The target is a bacterial nucleotidyl transferase of the AbiEii/AbiGii toxin family.

Target sequence: MAIQFDSRGLLMPYERITLTLAEFKEFFVTAFEVTSTRHEIFRNYLRYVGDFQNEITTEFTQWLDGSFLTKKTNPADLDFVTLLDFQISIEKESQLERQFLNRPAIAEYRLDAYIEQIFPEGHRDYFFTQSDLAYWNSWFSKTKENRAGRKFPKGYVEIRFST

Starting binder sequence: MEEIKKLIKELVPKMTDEQVKQLVLDARAAALESGSPEVFKEANKEIWLNYKQLREKREAEEAAQ

This is the structural model for those sequences.
């Protein structure tokens, strides 16, 4: 199924869509005029990913959302959660907190970056992974409420990073 | 909101694993129901901190054995 924007400018199909980084750039950055805010945001995102790969791990998955994934010409930001193996999240906790999530990530990259710890099946905390992935899917699959109190379905993007 | 955060921080060390799980589920449900990006972002910050607190509680309990 080819990706496109619906009549409201929301991403279709209304599901999690796996793209390569190159495909993501082509559809959400290159396709927009050179004066779009998307170009600077994407440069910051690439810097984030590069730093993450150098300092944390080269293998991770991201789910991306926000107005950046709509037809809006000048989105203000890009939202994403990094799905990270729990052992790495513990090993790199201080570095992640200083640079790669929440306010520090906003300060350094101007990105709304989050981290989800992935516990494997059989682990005592696997419940958190299951519930949190359902939570992120629920949040990313709909718009925020408009002034009339309505939410609309939308797609969002997954990018898998590996060596 | 500040009072709720302070109460949660003080209670997590005294809670069972199941109570912490329910707290997290309730916070997530409230964030989704609100439809507010501000509430959502705040809940995400608290969830990370709550998982850290739970891990630290368990480590302290193991050290005391």
């Amino acid at each position: 199924m080819a990706i496109q924007f619906d009549s409201r400018g929301l991403l279709m199909p209304y599901e999690r869509i796996t793209l390569t980084l190159a495909e993501f750039k082509e559809f959400f950055v290159t396709a927009f005029e050179v004066t779009s805010t998307r170009h600077e945001i994407f440069r910051n995102y690439l810097r984030y990913v590069g730093d993450f790969q150098n300092e944390i791990t080269t293998e991770f998955t991201q789910w991306l959302d926000g107005s950046f994934l709509t037809k809006k010409t000048n989105p203000a930001d890009l939202d994403f959660v990094t799905l990270l193996d729990f052992q790495i999240s513990i090993e790199k906790e201080s570095q992640l907190e200083r640079q790669f999530l929440n306010r520090p990530a906003i300060a350094e990259y101007r990105l709304d970056a989050y981290i989800e710890q992935i516990f494997p099946e059989g682990h005592r905390d696997y419940f958190f992974t299951q519930s949190d992935l359902a939570y992120w899917n629920s949040w990313f699959s709909k718009t925020k409420e408009n002034r009339a109190g309505r939410k609309f379905p939308k797609g969002y993007v997954e990018i898998r990073f590996s060596t | 909101m500040e009072e709720i955060k302070k109460l949660i921080k003080e209670l997590v060390p005294k809670m069972t694993d199941e109570q912490v799980k329910q707290l997290v589920l309730d916070a997530r449900a409230a964030a989704l129901e609100s439809g507010s990006p501000e509430v959502f972002k705040e809940a995400n910050k608290e969830i990370w901190l709550n998982y850290k607190q739970l891990r630290e509680k368990r480590e302290a309990e193991e050290a005391a054995q």

All structures and binding effects here were computed rather than measured, and may be mistaken.

## Variant 1: Arg58 to Phe

Binder Arg58, in helix 3, was mutated to Phe. The arginine had formed a salt bridge with target Asp125 and rested against target Arg124, despite their like charges. The mutation was predicted to be strongly deleterious. No reliable binding pose emerged, so new contacts could not be read; an aromatic ring may be a poor match for this charged target loop.

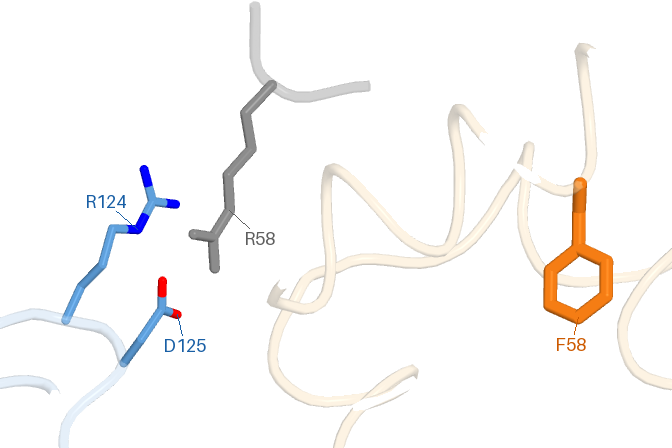
Arg58 to Phe, overlaid on the earlier pose near target Arg124 and Asp125, with the old side chain gray, the new one orange and target residues blue. The close-ups each come from a single predicted structure, whose polar contacts are dashed; the text follows the consensus of the predictions, so the two can differ.

## Variant 2: Arg58 to Trp

The same binder arginine, beside target Arg124 and Asp125, was changed to Trp. Predicted binding was far weaker than for the baseline, still the starting design. Again the complex could not be modelled with confidence, which suggested that the site disfavored bulky, rigid rings.

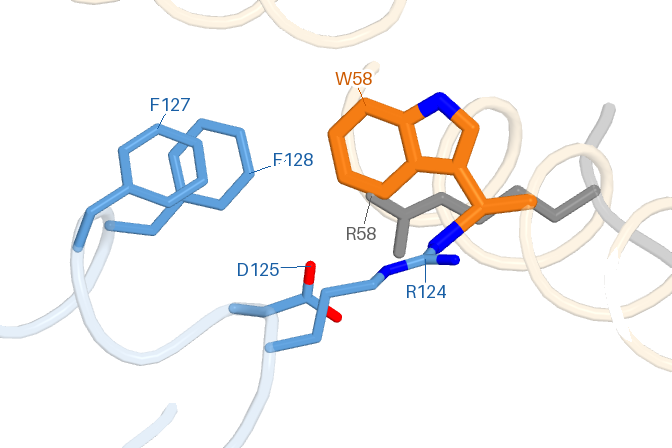
Arg58 to Trp, with target Arg124, Asp125, Phe127 and Phe128.

## Variant 3: Gly35 to Arg, Arg55 to Leu

Binder Gly35, in the loop between helices 2 and 3, became Arg, and Arg55 in helix 3 became Leu. The glycine had only grazed target Trp139, Lys144, Glu145 and Lys151, while Arg55 had lain against target Ile90 and paired with Glu93. The variant was expected to reduce affinity.

The binder adopted a different pose, with Arg35 against target Trp139 and Lys144 and Leu55 against target Arg124. Either the lost salt bridge or the new positive charge near target Lys151 could have been responsible.

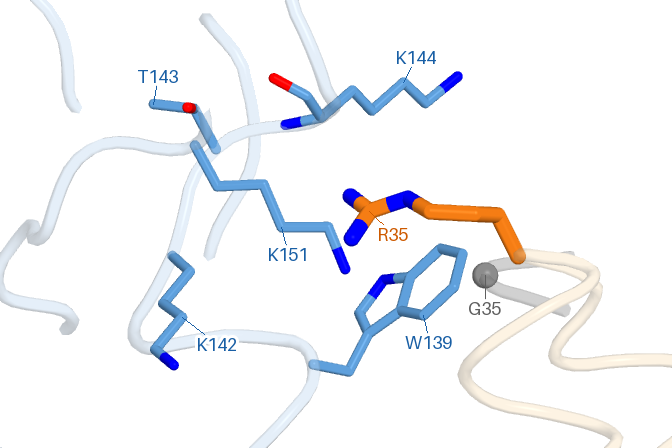
Gly35 to Arg near target Trp139, Lys144 and Lys151, with the old binder overlaid on the new pose.

## Variant 4: Asp17 to Asn

Binder Asp17 in helix 2, the salt-bridge partner of target Arg124, was replaced by Asn. The result was a predicted loss. Asn17 hardly reached the arginine, and binder Glu56 now sat near the like-charged target Glu93. Since Asn keeps the shape of Asp, the missing charge was the likely cause.

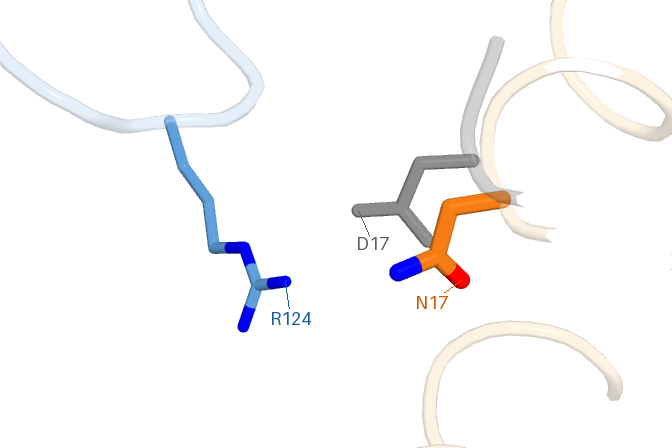
Asp17 to Asn, with target Arg124.

## Variant 5: Leu32 to Tyr

Binder Leu32, late in helix 2, was mutated to Tyr. It had nestled against target Tyr135, Ser138 and Trp139, with a backbone hydrogen bond to Lys151. This variant was predicted to bind much more weakly. It had no dependable pose, perhaps because a long, flat ring could not fit where the branched leucine did.

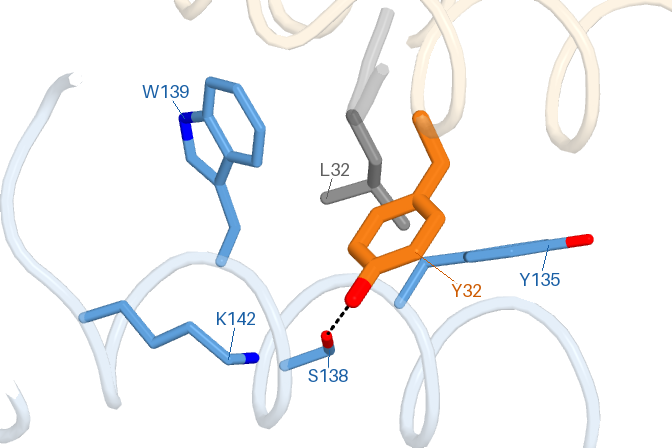
Leu32 to Tyr, with target Tyr135, Ser138, Trp139 and Lys142.

## Variant 6: Glu33 to His, Arg55 to Gln

Binder Glu33 in helix 2, which had just brushed target Glu145, became His. Arg55, the neighbor of target Ile90 and Glu93, became Gln. A large predicted loss followed, and the binder could not be placed reliably. As in variant 3, removing the Arg55 salt bridge was a plausible cause, though neither variant isolated it.

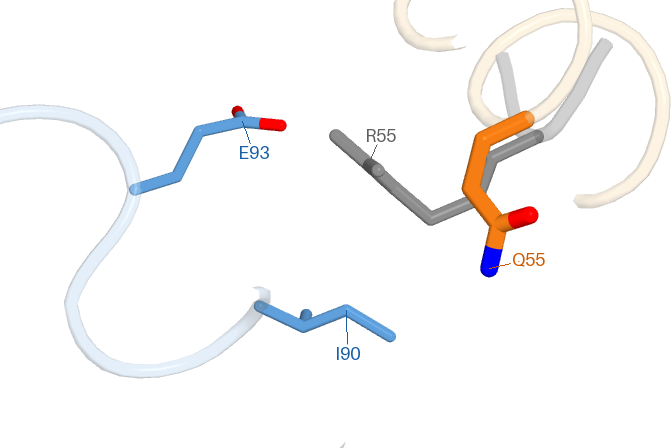
Arg55 to Gln near target Ile90 and Glu93, overlaid on the earlier pose.

## Variant 7: Tyr51 to Lys

Binder Tyr51 in helix 3 was changed to Lys. The tyrosine had leaned on target Phe128 and hydrogen-bonded to Asp132. The mutation was expected to enhance affinity greatly, and it entered the baseline.

Lys51 kept the Phe128 contact and formed salt bridges with target Glu116 and Asp132. Lysine probably suited this spot because its hydrocarbon stem could lie along the ring while its charged tip reached the acids. Elsewhere, binder Phe40 gained contact with target Tyr114 and binder Lys52 paired with target Glu93. Binder Trp48 left target Gln117, however, and binder Glu56 approached Glu93.

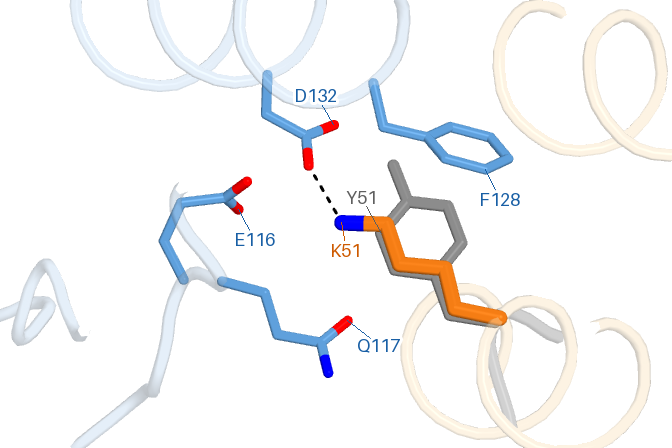
Tyr51 to Lys, with target Glu116, Gln117, Phe128 and Asp132.

## Variant 8: Leu32 to His, Gly35 to Tyr

On the Lys51 baseline, binder Leu32 became His and Gly35 became Tyr. The leucine had packed against target Tyr135, Ser138 and Trp139, and the glycine had lightly touched Trp139 and Lys144. Together the mutations were predicted to be highly deleterious.

His32 hydrogen-bonded to target Ser138, Tyr35 lay against target Lys151, and binder Asn44 lost its hydrogen bond to target Tyr135. The new contacts seemed a poor exchange for leucine's hydrophobic packing, although the loop mutation may also have contributed.

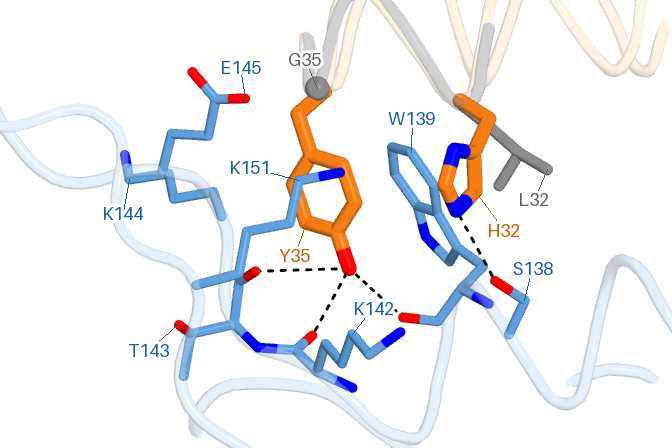
Leu32 to His and Gly35 to Tyr, with target Ser138, Trp139, Lys144 and Lys151.

## Variant 9: Pro37 to Arg, Lys51 to His

Binder Pro37, which began helix 3 against target Lys144, became Arg. Lys51, bridging target Glu116 and Asp132 beside Phe128, became His. Predicted binding fell sharply.

Arg37 formed salt bridges with target Asp77, Asp79 and Asp112, while His51 retained Phe128 and a hydrogen bond to Asp132. The likely costs were the lost charge at position 51, the loss of a proline that could stabilize the start of the helix, or both.

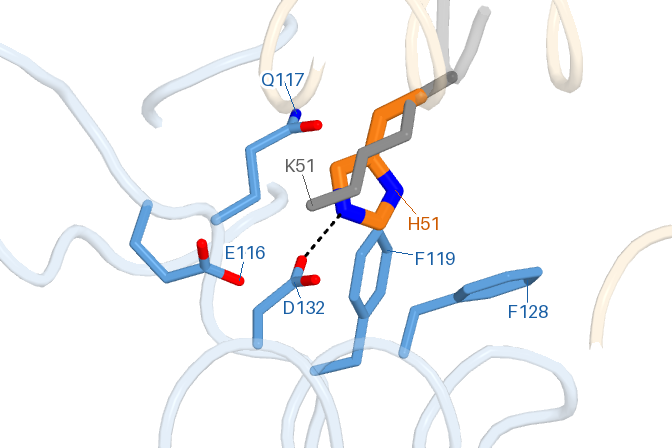
Lys51 to His, with target Glu116, Phe128 and Asp132.

## Variant 10: Ala31 to Phe, Ser36 to Trp

Binder Ala31 in helix 2 became Phe, and loop residue Ser36 became Trp. Both had skimmed target Trp139, and the alanine also Tyr135. The pair was expected to reduce affinity substantially.

Phe31 found no stable partner, Trp36 still only skimmed Trp139, and binder Leu32 lost contact with target Ser138. The added bulk may have disturbed the turn between the helices without contributing useful packing.

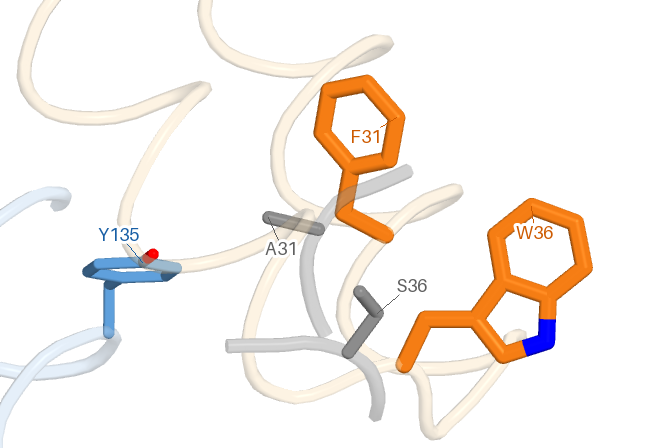
Ala31 to Phe and Ser36 to Trp, with target Tyr135.

## Variant 11: Lys45 to Gln

Binder Lys45 in helix 3, which had rested on target Asn102, was mutated to Gln. The change was predicted to be neutral and was not kept. Gln45 made the same contact, and binder Lys52 added packing against target Glu97. With a neutral partner, the charge at position 45 apparently mattered little.

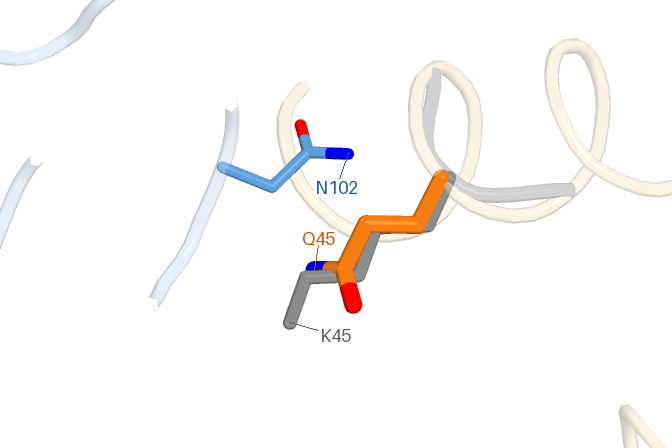
Lys45 to Gln, with target Asn102.

## Variant 12: Asn44 to Leu, Lys51 to Phe

In helix 3, binder Asn44 became Leu and Lys51 became Phe. The asparagine had sat against target Tyr114 and Trp136 and hydrogen-bonded to Tyr135; the lysine had contacted target Glu116, Asp132 and Phe128. The variant was predicted to bind far more weakly.

Leu44 kept the packing without the hydrogen bond. Phe51 lay against target Gln117, Phe119 and Phe128, but the salt bridges were gone, as was that between binder Lys52 and target Glu93. Extra nonpolar contact apparently could not replace these polar interactions.

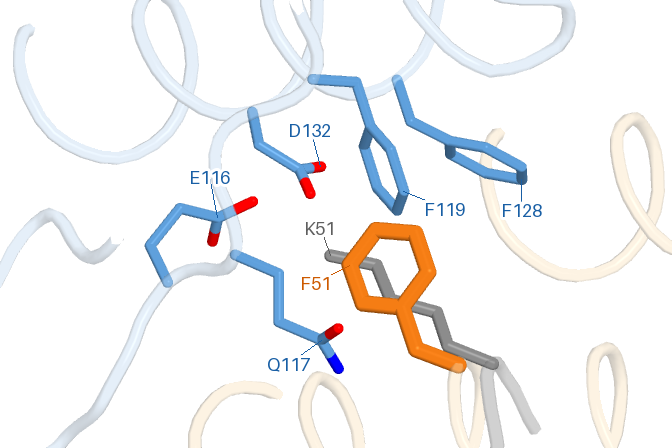
Lys51 to Phe, with target Glu116, Gln117, Phe119, Phe128 and Asp132.

## Variant 13: Lys41 to Trp, Asn44 to Trp

Binder Lys41 and Asn44, a turn apart in helix 3, both became Trp. Lys41 had paired with target Asp112, and Asn44 had contacted target Tyr114, Tyr135 and Trp136. The predicted loss was large.

Both tryptophans packed against Tyr114 and Trp136, and Trp44 also met target Asp132. The salt bridge and the Tyr135 hydrogen bond disappeared, and binder Phe40 lost Tyr114. Crowding may have compounded the loss of polar contacts.

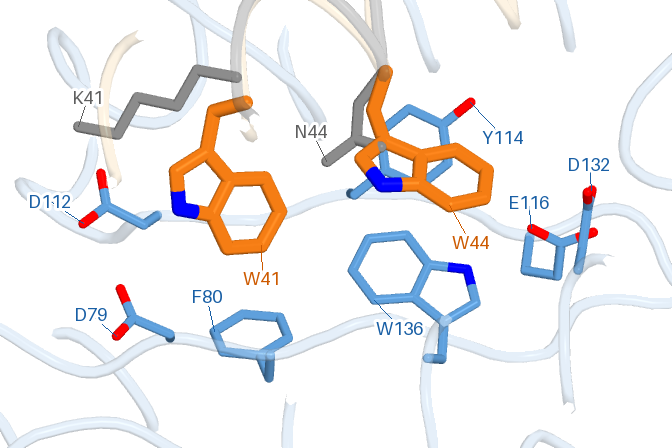
Lys41 to Trp and Asn44 to Trp, with target Asp112, Tyr114, Asp132 and Trp136.

## Variant 14: Lys21 to Arg

Binder Lys21 in helix 2, lying across target Phe127 and Phe128, was changed to Arg. Predicted binding was essentially unchanged, so the baseline kept Lys. Arg21 preserved the packing and added a hydrogen bond to the backbone of target Arg124, which may have been too exposed to water to add much.

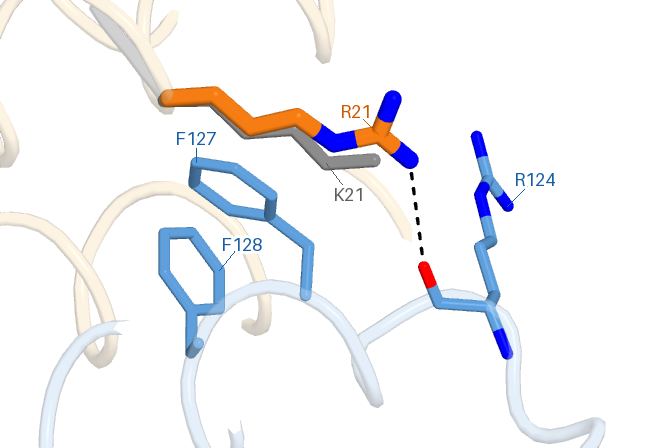
Lys21 to Arg, with target Arg124, Phe127 and Phe128.

## Variant 15: Arg58 to Gln

Binder Arg58, next to target Arg124 and paired with Asp125, was mutated to Gln. No appreciable change in affinity was expected, and the mutation was not carried forward.

Gln58 still touched Arg124, which switched its salt bridge from binder Asp17 to binder Glu62. Losing the Asp125 pairing may have been offset by relieving repulsion from Arg124. This suggested that variants 1 and 2 had suffered from their rings more than from the missing charge.

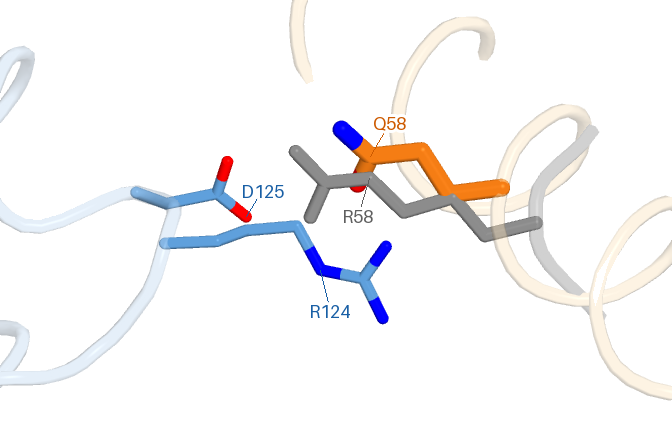
Arg58 to Gln, with target Arg124 and Asp125.

## Variant 16: Trp48 to Phe, Arg58 to Tyr

Binder Trp48 in helix 3 became Phe, and Arg58, beside target Arg124 and Asp125, became Tyr. The tryptophan had packed against target Glu97, Leu101 and Ile115 and hydrogen-bonded to Glu97. The combination was predicted to be severely deleterious.

No trustworthy pose was obtained. Phe lacks the ring NH that tryptophan offered Glu97, but aromatics at position 58 had been enough to give this result alone, so the effect at position 48 remained unknown.

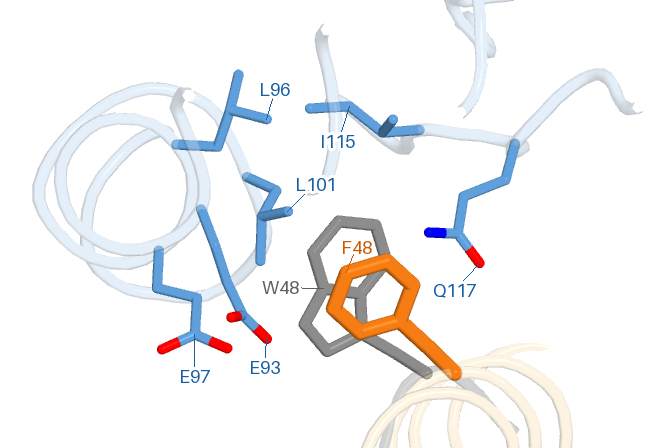
Trp48 to Phe, with target Glu97, Leu101, Ile115 and Gln117.

## Variant 17: Lys21 to Tyr, Leu32 to Trp

In helix 2, binder Lys21 became Tyr and Leu32 became Trp. The lysine had covered target Phe127 and Phe128, and the leucine target Tyr135, Ser138 and Trp139. Predicted binding was weaker.

Tyr21 kept its packing and hydrogen-bonded to target Asp132, while Trp32 left Tyr135 and Ser138 to lie against Trp139 and Lys144. Binder Glu33 gained a salt bridge with target Lys151 but neared Glu145. Binder Asp17, Val24 and Pro37 lost their contacts with target Arg124, Phe128 and Lys144, respectively, suggesting that the larger rings had shifted the binder.

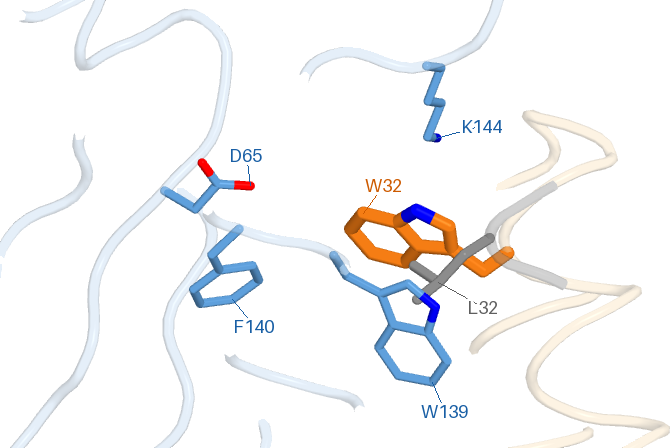
Leu32 to Trp near target Trp139, Phe140 and Lys144, with the old binder overlaid on the new pose.

## Variant 18: Arg28 to Leu, Pro37 to Leu

Binder Arg28 in helix 2 and Pro37 both became Leu. The arginine had lain on target Tyr135 and paired with Asp132, and the proline had touched target Lys144. The mutations were expected to reduce affinity.

Leu28 retained only Tyr135, and Leu37 merely grazed target Trp139. Binder Asn44 also lost its hydrogen bond to Tyr135. Leaving Asp132 without a polar partner at position 28 may have been costly, though the proline's removal could have mattered too.

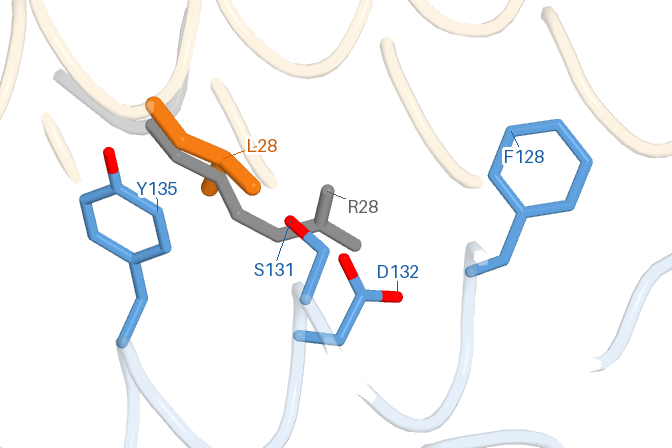
Arg28 to Leu, with target Phe128, Ser131, Asp132 and Tyr135.

## Variant 19: Arg28 to Gln, Lys45 to Gln

Binder Arg28, in contact with target Asp132 and Tyr135, and Lys45, on target Asn102, both became Gln. This gave a predicted gain, and both mutations joined the baseline.

Gln28 stayed against Tyr135 and hydrogen-bonded to target Ser131 and Asp132. Gln45 kept Asn102, and binder Lys52 added packing against target Glu97. Because Lys45 to Gln alone had been neutral, Gln28 was the likelier source of the gain, though it was never tried alone. With binder Lys51 already pairing with Asp132, a neutral hydrogen-bonding neighbor may have fitted better than another positive charge.

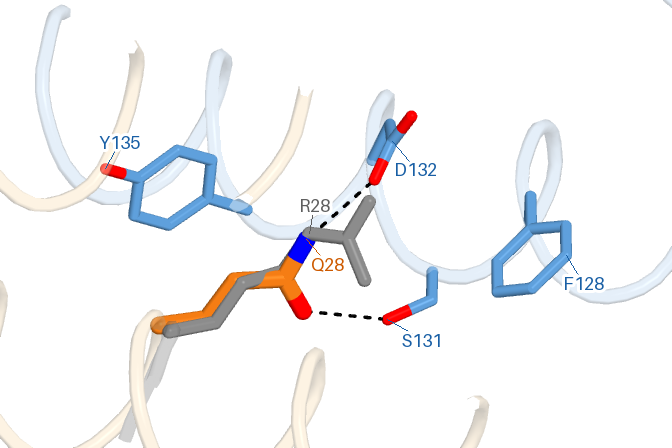
Arg28 to Gln, with target Phe128, Ser131, Asp132 and Tyr135.

## The final design

Variant 19 was the best overall, carrying Arg28 to Gln, Lys45 to Gln and Tyr51 to Lys. It was predicted to bind much more tightly than the starting design, with a confidently modelled interface.

Final binder sequence: MEEIKKLIKELVPKMTDEQVKQLVLDAQAAALESGSPEVFKEANQEIWLNKKQLREKREAEEAAQ

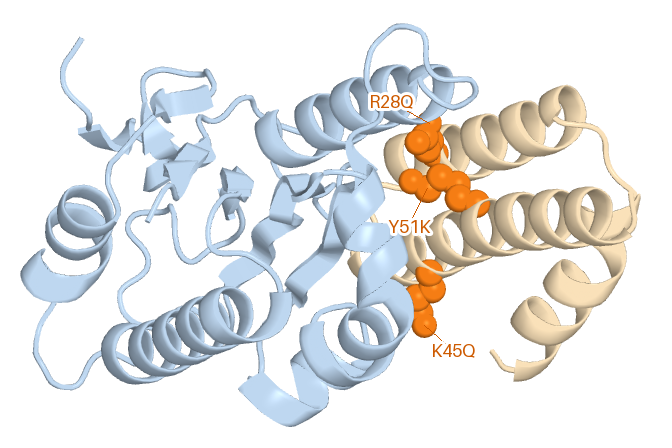
The final complex, with the target pale blue, the binder pale orange and the side chains that differ from the start as orange spheres.

## What the predictions favored

The target's aromatic surface was covered from binder helices 2 and 3. Binder Lys21, Val24, Leu25 and Leu54 lay over the target's Phe127 and Phe128 patch, while binder Leu32 and Phe40 met target Tyr135 and Trp139. Binder Trp48 packed against target Leu101 and Ile115 and hydrogen-bonded to Glu97. Of these positions, 32 was the best explored, and the predictions favored its compact, aliphatic leucine over a ring.

Around target Asp132, they favored a flexible positive side chain at binder position 51, the clearest single improvement, and probably a neutral amide at 28. They also supported an acid at 17 for target Arg124. Less certainly, since these were only changed in pairs, they favored keeping binder Asn44 for target Tyr135, Lys41 for target Asp112, Arg55 for target Glu93, and Pro37 at the start of helix 3.

Binder position 21 accepted Lys or Arg, 45 accepted Lys or Gln, and 58 accepted Arg or Gln. The predictions disfavored aromatics at 58, added bulk around the turn between helices 2 and 3, and trading polar contacts for hydrophobic ones: every variant that introduced an aromatic side chain was predicted to bind more weakly.